# Designing a minibinder for a cobalamin-binding domain protein

The target is a cobalamin B12-binding domain-containing protein from Bacillaceae. Its site spans several helices and adjoining loops, mixing nonpolar patches with charged side chains.

Target sequence: MSKEVEFASILLLGDTDKAIEYIQKEKKQDHLSIYNDVMTPAMRYIGLLWEQNKITVAEEHLATATCDFVLSKLMYKNKREENNTKRAMFFCIEGEQHYLGLKMVDSLFQEHGWETKYYGPNLPLDVALQDSLKWQAKVICLSVSLATNLPKLKEYTKAFEGLPQKPAILVGGRLTSMYDLNHFTSSQSIVLKDLNSVTDWLMDWSTRTEDSTYASN

Starting 66-residue binder: SKRALAIFNSPYAEGIIGGIQLSPEMMDLLAAMTIEQGDEARRALQAAGDDADADEVIRIAKEVLK

This is the structural model for those sequences.
Amino acid sequence: MSKEVEFASILLLGDTDKAIEYIQKEKKQDHLSIYNDVMTPAMRYIGLLWEQNKITVAEEHLATATCDFVLSKLMYKNKREENNTKRAMFFCIEGEQHYLGLKMVDSLFQEHGWETKYYGPNLPLDVALQDSLKWQAKVICLSVSLATNLPKLKEYTKAFEGLPQKPAILVGGRLTSMYDLNHFTSSQSIVLKDLNSVTDWLMDWSTRTEDSTYASN
Amino acid sequence: SKRALAIFNSPYAEGIIGGIQLSPEMMDLLAAMTIEQGDEARRALQAAGDDADADEVIRIAKEVLK
Repeated sequence: MSKEVEFASILLLGDTDKAIEYIQKEKKQDHLSIYNDVMTPAMRYIGLLWEQNKITVAEEHLATATCDFVLSKLMYKNKREENNTKRAMFFCIEGEQHYLGLKMVDSLFQEHGWETKYYGPNLPLDVALQDSLKWQAKVICLSVSLATNLPKLKEYTKAFEGLPQKPAILVGGRLTSMYDLNHFTSSQSIVLKDLNSVTDWLMDWSTRTEDSTYASN
Repeated sequence: SKRALAIFNSPYAEGIIGGIQLSPEMMDLLAAMTIEQGDEARRALQAAGDDADADEVIRIAKEVLK
């Protein structure tokens, strides 16, 4: 039985103790491997079961909440005291409820020394802009998963481009891996298809920053 | 199953994966929408329910763009 099916079965029972034990037995304990090899495939399998009418929405919600608990437990150990100049803001655009993938991105940012604010699902544009400006966020990570929310995505990305601190704008979510979103994003937005792309972006950012600082000296 | 199409537009989009594909026609219709039209389309698709097929989804999108 594949890891995705085994873990999904535990999540569908809502058994947090077994879910934690399963993750603890993985050969690779780095978070990127856990997210890519266990959590994301399990949640995708659960989504397939829901699509096929093999589970109810209640079962899907229970599995999501169980996975969310395990993810939160893994992230708790990621907290470190960091330089306050790396600030990233994370939210799903208004009307979006799919948040686990975004929370995994938040986790990876924290591992790379970023201070993060995770707002979760369904964040209206005006309050997102206000908080970003107030906090001087350097990176905006936003998520979209529903096709009918694509018209909003362009408004969000253009609005954040207009902020005086000129944050980097990263776009993720289920649709980014499936479709070309160039008609729905601003020209300076960066579309990231998966967690490996997020890690690559984080490494590239660190390299540029370290090289610039070193060269200045 | 018709549920496959409704899933990609569902508020329960977490974990939704599979062979659901937006047609090029539907992508073009979405690209032409304002935010208000996108919100109207979402409400109309939710009201049509999980049984709406691809032709009904396109028809609804076209009506919203009128």

All structures here are computer models, and the outcomes are predicted from them rather than measured. Each variant edits the reference, meaning the best binder so far, and is compared with it.

## The loops flanking helix 2

What happens with phenylalanine in place of Leu22?

Prediction: The variant underperforms in silico. In the reference, this loop leucine rests against target Ala147 and Tyr179, with a backbone hydrogen bond to the latter. The variant cannot be placed reliably on the target, perhaps because a rigid ring fits poorly here.

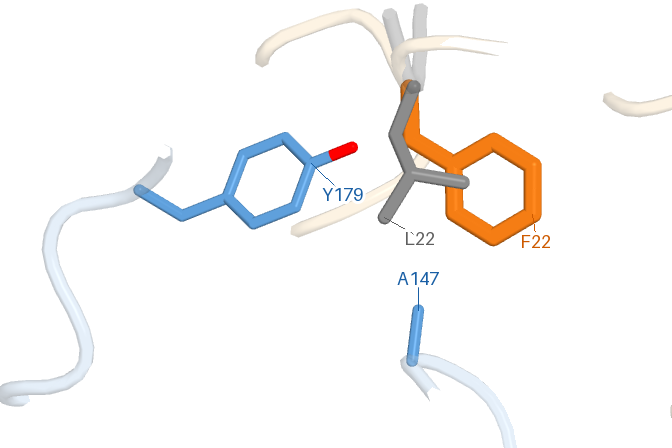
Phenylalanine (orange) in place of Leu22 (gray), with target Ala147 and Tyr179 (blue). Throughout, dashed lines are the polar contacts of just the one model drawn; the discussion ignores those that don't recur across predictions.

How does aspartate in place of Leu22 fare?

Prediction: It brings a large predicted loss. No dependable complex emerges, but a short, charged side chain is probably a poorer match than either leucine or phenylalanine for the nonpolar surfaces of target Ala147 and Tyr179.

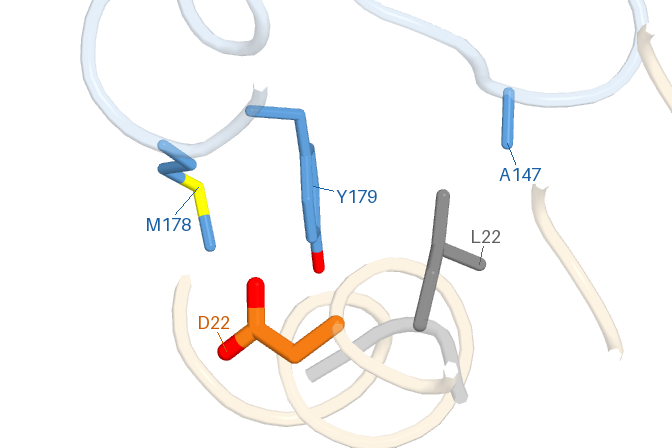
Aspartate in place of Leu22, overlaid on the reference pose, with target Ala147, Met178 and Tyr179.

What does glutamine in place of Met33 do?

Prediction: It is predicted to diminish binding. From its loop, Met33 lies against target Pro151. The variant's placement is uncertain; glutamine has a similar reach, but its polar amide may suit the proline ring less well.

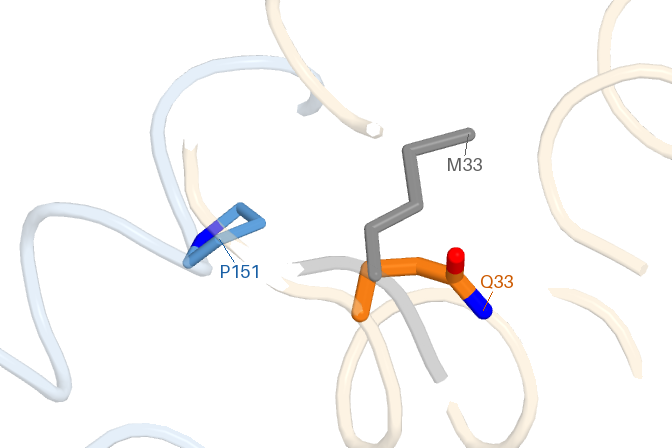
Glutamine in place of Met33, with target Pro151.

## The binder's arginines and helix 2

What follows from glutamate in place of Arg3 together with leucine in place of Arg42?

Prediction: The pair underperforms in silico. Arg3, near the N-terminus, touches target Trp50 and hydrogen-bonds to Asn53. Arg42, in helix 3, meets target Thr148 and hydrogen-bonds to Asn149, though it lies near the like-charged Lys152. Losing those bonds may outweigh any relief of repulsion, but the variant's pose is unreliable and neither edit is isolated.

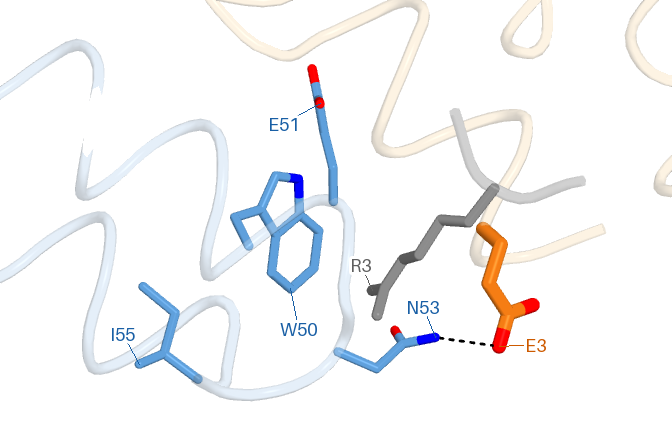
Glutamate in place of Arg3, with target Trp50, Glu51 and Asn53.

What about alanine in place of Leu30?

Prediction: The predicted loss is large. Leu30 extends from helix 2 to target Ala147 and Phe184. A lone methyl group probably cannot fill that hydrophobic space, and the variant finds no convincing position.

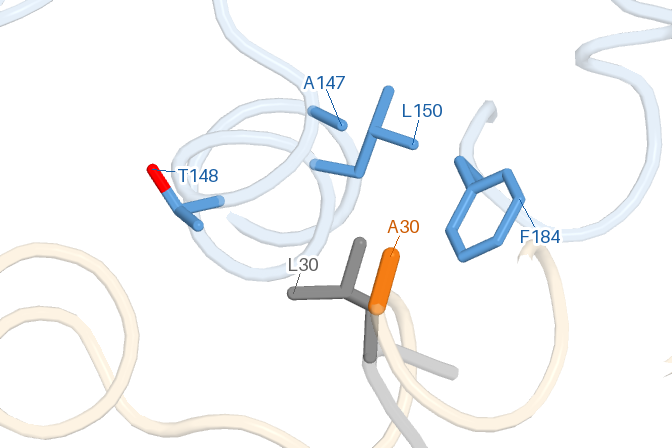
Alanine in place of Leu30, with target Ala147, Leu150 and Phe184.

## Helix 1 and the long loop

How does glutamate in place of Ile17 compare?

Prediction: It brings a large predicted gain and enters the reference. Ile17, in the long loop after helix 1, only grazes target Glu51, whereas glutamate forms a salt bridge with target Arg174. Binder Ile7 also gains a backbone hydrogen bond with target Ala147 and packing against Leu175 and Tyr179, while binder Met27 leaves that tyrosine. Both charge pairing and closer seating may contribute.

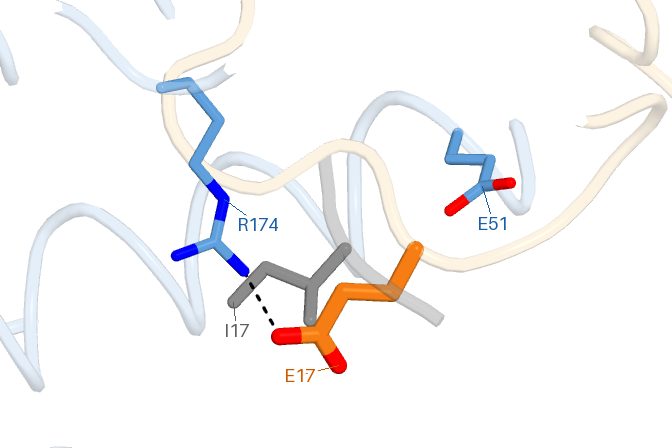
Glutamate in place of Ile17, with the old binder overlaid on the new pose beside target Glu51 and Arg174.

What results from asparagine in place of Phe8 plus methionine in place of Leu22?

Prediction: Together they are predicted to diminish binding sharply. Phe8, in helix 1, covers target Ala147 and Thr148 and makes a backbone hydrogen bond to the latter; asparagine merely brushes target Leu146. Met22 retains leucine's packing partners but not its hydrogen bond. Binder Ile7 loses its new contacts, although binder Met27 gains some. Removing the ring is a plausible cause, but the edits cannot be separated.

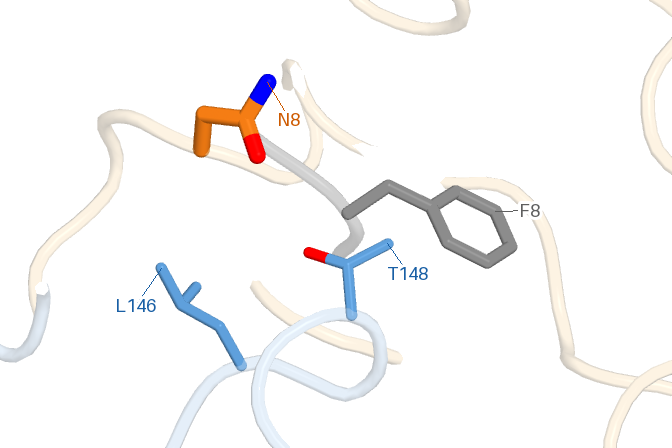
Asparagine in place of Phe8, with the old binder overlaid on the new pose beside target Leu146 and Thr148.

What is the effect of threonine in place of Asn9?

Prediction: The variant outperforms in silico and becomes the reference. Both residues sit in the loop making only faint contact with target Leu146, so the contacts do not explain the gain.

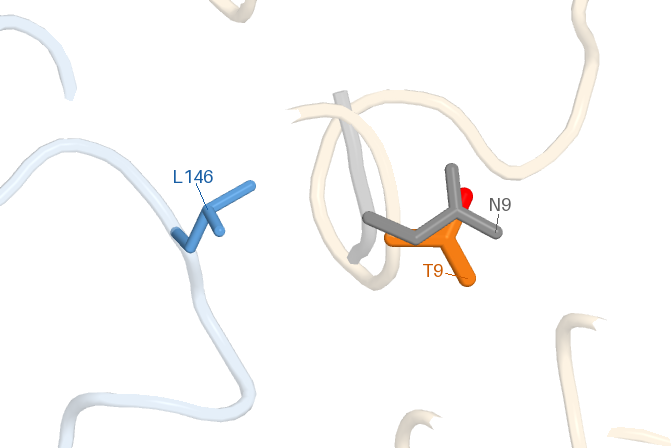
Threonine in place of Asn9, with target Leu146.

## Helix 3 and the loops

How does threonine in place of Gly38 fare?

Prediction: It underperforms by a wide margin in silico. Gly38, in helix 3, scarcely meets target Thr148 and Pro151. Threonine hydrogen-bonds to the backbone of the first and presses against the second, but binder Met33 loses that proline and binder Ala31 loses a backbone hydrogen bond to target Lys154. The added bulk may push its neighbors off the surface.

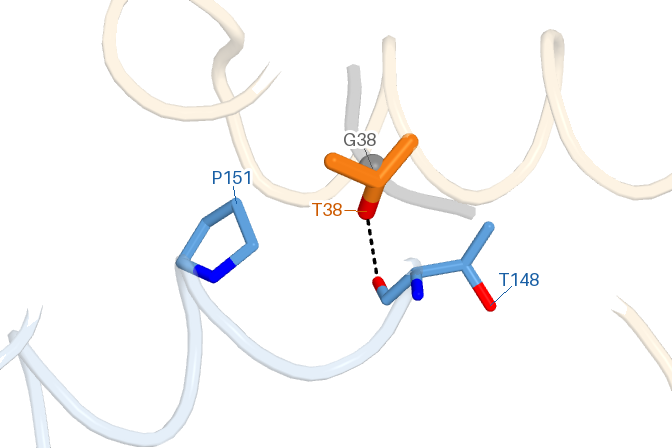
Threonine in place of Gly38, with target Thr148 and Pro151.

What happens with valine in place of Arg3 and tyrosine in place of Gly15?

Prediction: The pair is predicted to boost binding, and both edits are carried forward. Tyrosine settles against target Thr40, Met43 and Arg44, where the loop glycine makes only glancing contacts. Valine gives up arginine's hydrogen bonds but lies against target Trp50 and Glu51, which binder Lys2 now engages too. Binder Glu17, Gly18 and Ala31 lose backbone hydrogen bonds. The new packing seems to compensate, though neither edit can be credited alone.

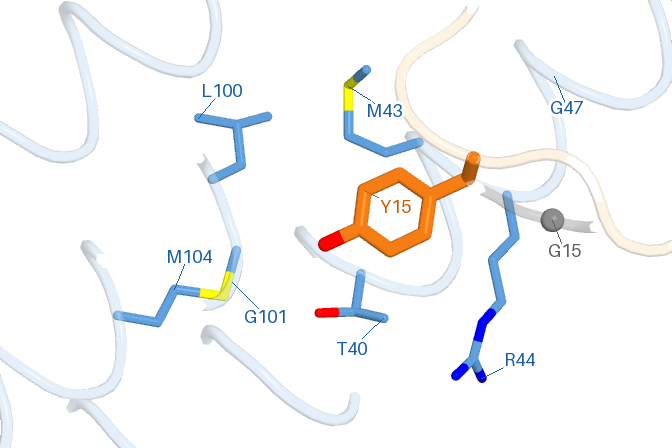
Tyrosine in place of Gly15, with target Thr40, Met43 and Arg44.

What about isoleucine in place of Gly38?

Prediction: A large predicted loss follows. The variant has no trustworthy pose. Since polar threonine and nonpolar isoleucine both do poorly, the likely problem is fitting a branched side chain beside target Thr148 and Pro151.

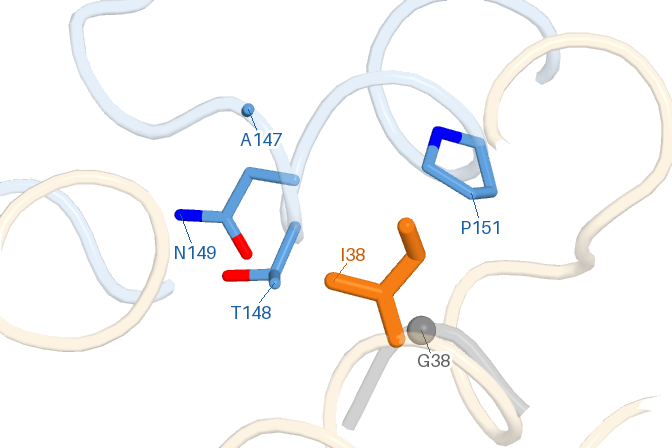
Isoleucine in place of Gly38, overlaid on the reference pose, with target Thr148, Asn149 and Pro151.

What comes of glutamine in place of Glu17 with glycine in place of Leu45?

Prediction: The variant falls far below the reference in silico. In this reference Glu17 pairs with target Arg44, a salt bridge that neutral glutamine cannot make. Leu45 hardly reaches target Thr148, but glycine could destabilize helix 3. Either edit may be responsible, and the modeled complex is too uncertain to help.

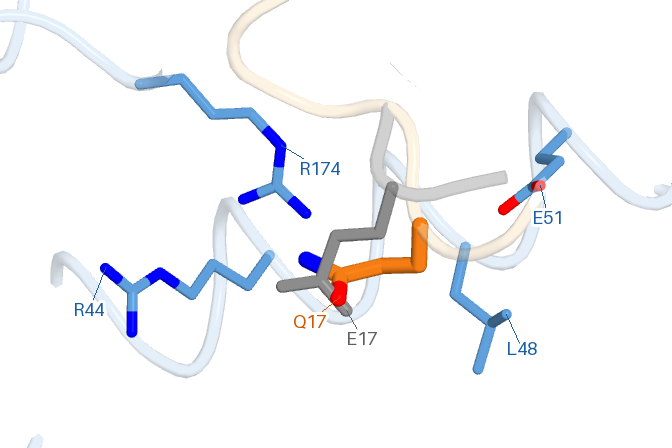
Glutamine in place of Glu17, with target Arg44, Glu51 and Arg174.

What does tryptophan in place of Thr34 do?

Prediction: It is predicted to diminish binding greatly. Thr34, just before helix 3, only skims target Pro151. With no reliable placement for the variant, possible reasons include crowding by the large ring and loss of threonine's ability to cap a helix.

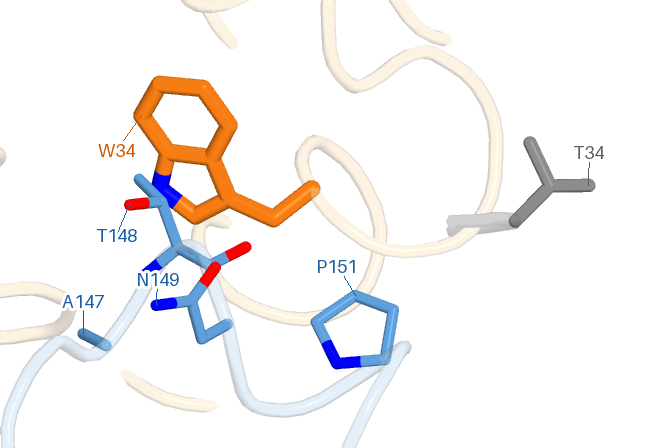
Tryptophan in place of Thr34, overlaid on the reference pose, with target Thr148, Asn149 and Pro151.

## Around target Trp50, His98 and Lys152

How do lysine in place of Glu14 and leucine in place of Ala31 fare together?

Prediction: They give a predicted loss. Glu14, in the long loop, hydrogen-bonds to the backbone of target Tyr99 and Leu100, a role suited to a carboxylate. Lysine lacks these bonds, lying against target Glu60 and His98 with a backbone hydrogen bond to Arg174. In helix 2, Leu31 keeps target Phe184 and adds His183 and a backbone hydrogen bond to Lys154. The missing carboxylate may matter more, but neither edit is tested alone.

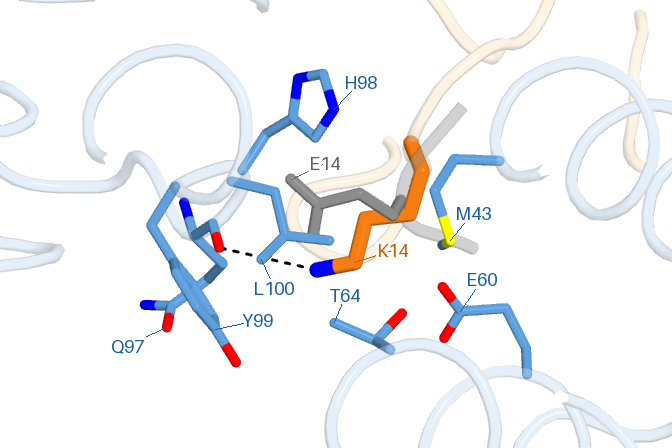
Lysine in place of Glu14, with target Glu60, His98, Tyr99 and Leu100.

What is the effect of proline in place of Lys2?

Prediction: It underperforms in silico. Lys2 runs along target Trp50, Glu51 and Asn53, hydrogen-bonding to the tryptophan's backbone and to the asparagine. Proline holds no lasting contact, and binder Val3 slips off that tryptophan. A long side chain that donates hydrogen bonds appears to secure the N-terminus.

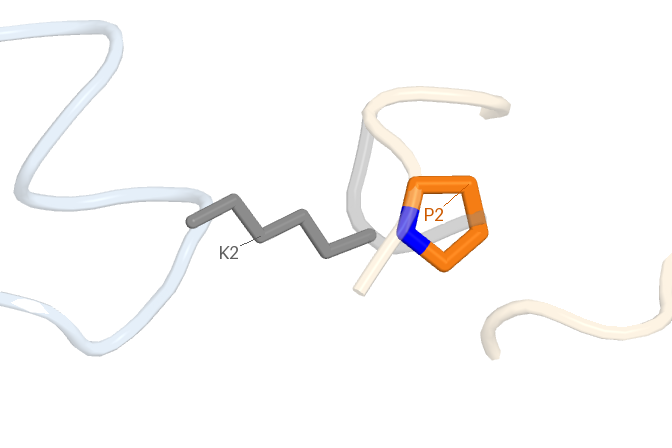
Proline in place of Lys2, with the old binder overlaid on the new pose and no target residue near enough to draw.

How does serine in place of Ala13 compare?

Prediction: Predicted binding is essentially unchanged. The loop alanine touches target Trp50 and Glu60 and makes a backbone hydrogen bond to His98; serine instead makes one to target Arg174. The exchange seems about even, and the reference keeps alanine.

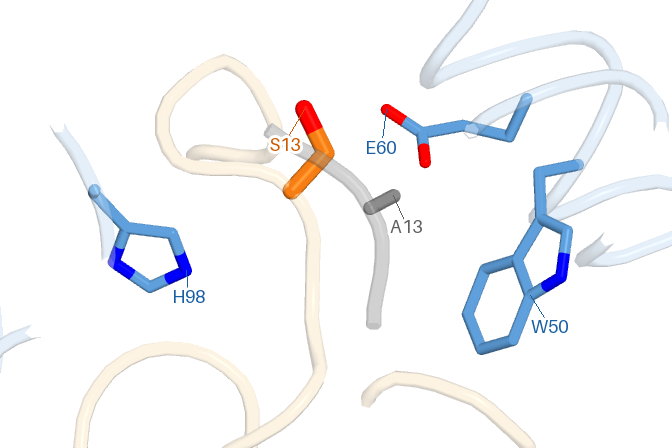
Serine in place of Ala13, with target Trp50, Glu60 and His98.

What results from proline in place of Lys2 combined with proline in place of Ile35?

Prediction: The outcome is a large predicted loss. Pro2 again lacks stable contacts, the binder shifts, and its Val3 loses target Trp50 and Glu51. Pro35, at the start of helix 3, still meets target Lys152 and Glu155 as isoleucine does. The deficit exceeds that of Pro2 alone, suggesting that Pro35 adds a cost its own contacts do not explain.

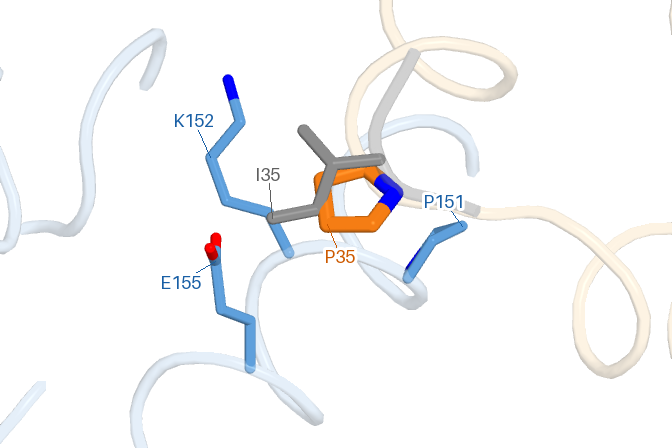
Proline in place of Ile35, with target Pro151, Lys152 and Glu155.

## The whole interface

The best design carries valine in place of Arg3, threonine in place of Asn9, tyrosine in place of Gly15 and glutamate in place of Ile17. It far outperforms the start in silico, with a confidently modeled interface.

Its sequence: SKVALAIFTSPYAEYIEGGIQLSPEMMDLLAAMTIEQGDEARRALQAAGDDADADEVIRIAKEVLK

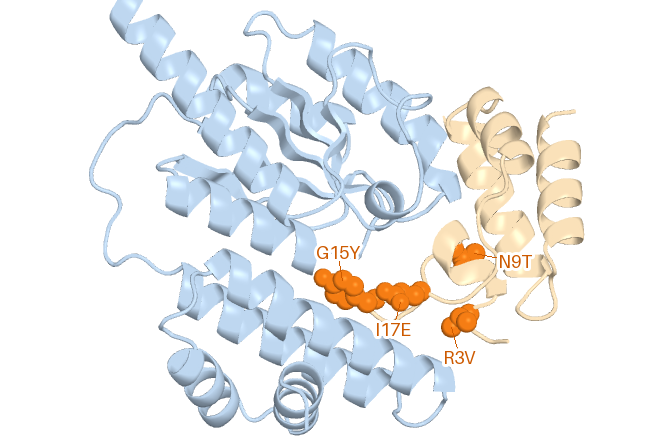
The final complex, with the target pale blue, the binder pale orange and side chains that differ from the start as orange spheres.

The predictions favor hydrophobic side chains over target Ala147, Tyr179 and Phe184: leucine at binder positions 22 and 30, and probably phenylalanine at 8. In the long loop they favor glutamate at 17, within reach of a target arginine, and threonine at 9, for unclear reasons. Paired edits suggest keeping binder Glu14 against the backbone of target Tyr99 and Leu100, and combining binder Tyr15, by target Met43, with binder Val3, by target Trp50. Lysine is preferred to proline at binder position 2, while 13 accepts alanine or serine.

On the binder, the predictions argue against branched side chains at Gly38, tryptophan at 34, glutamine at 33, a ring or negative charge at 22, shortening Leu30, and probably proline at 35. They favor adding contacts where the surrounding packing can stay in place.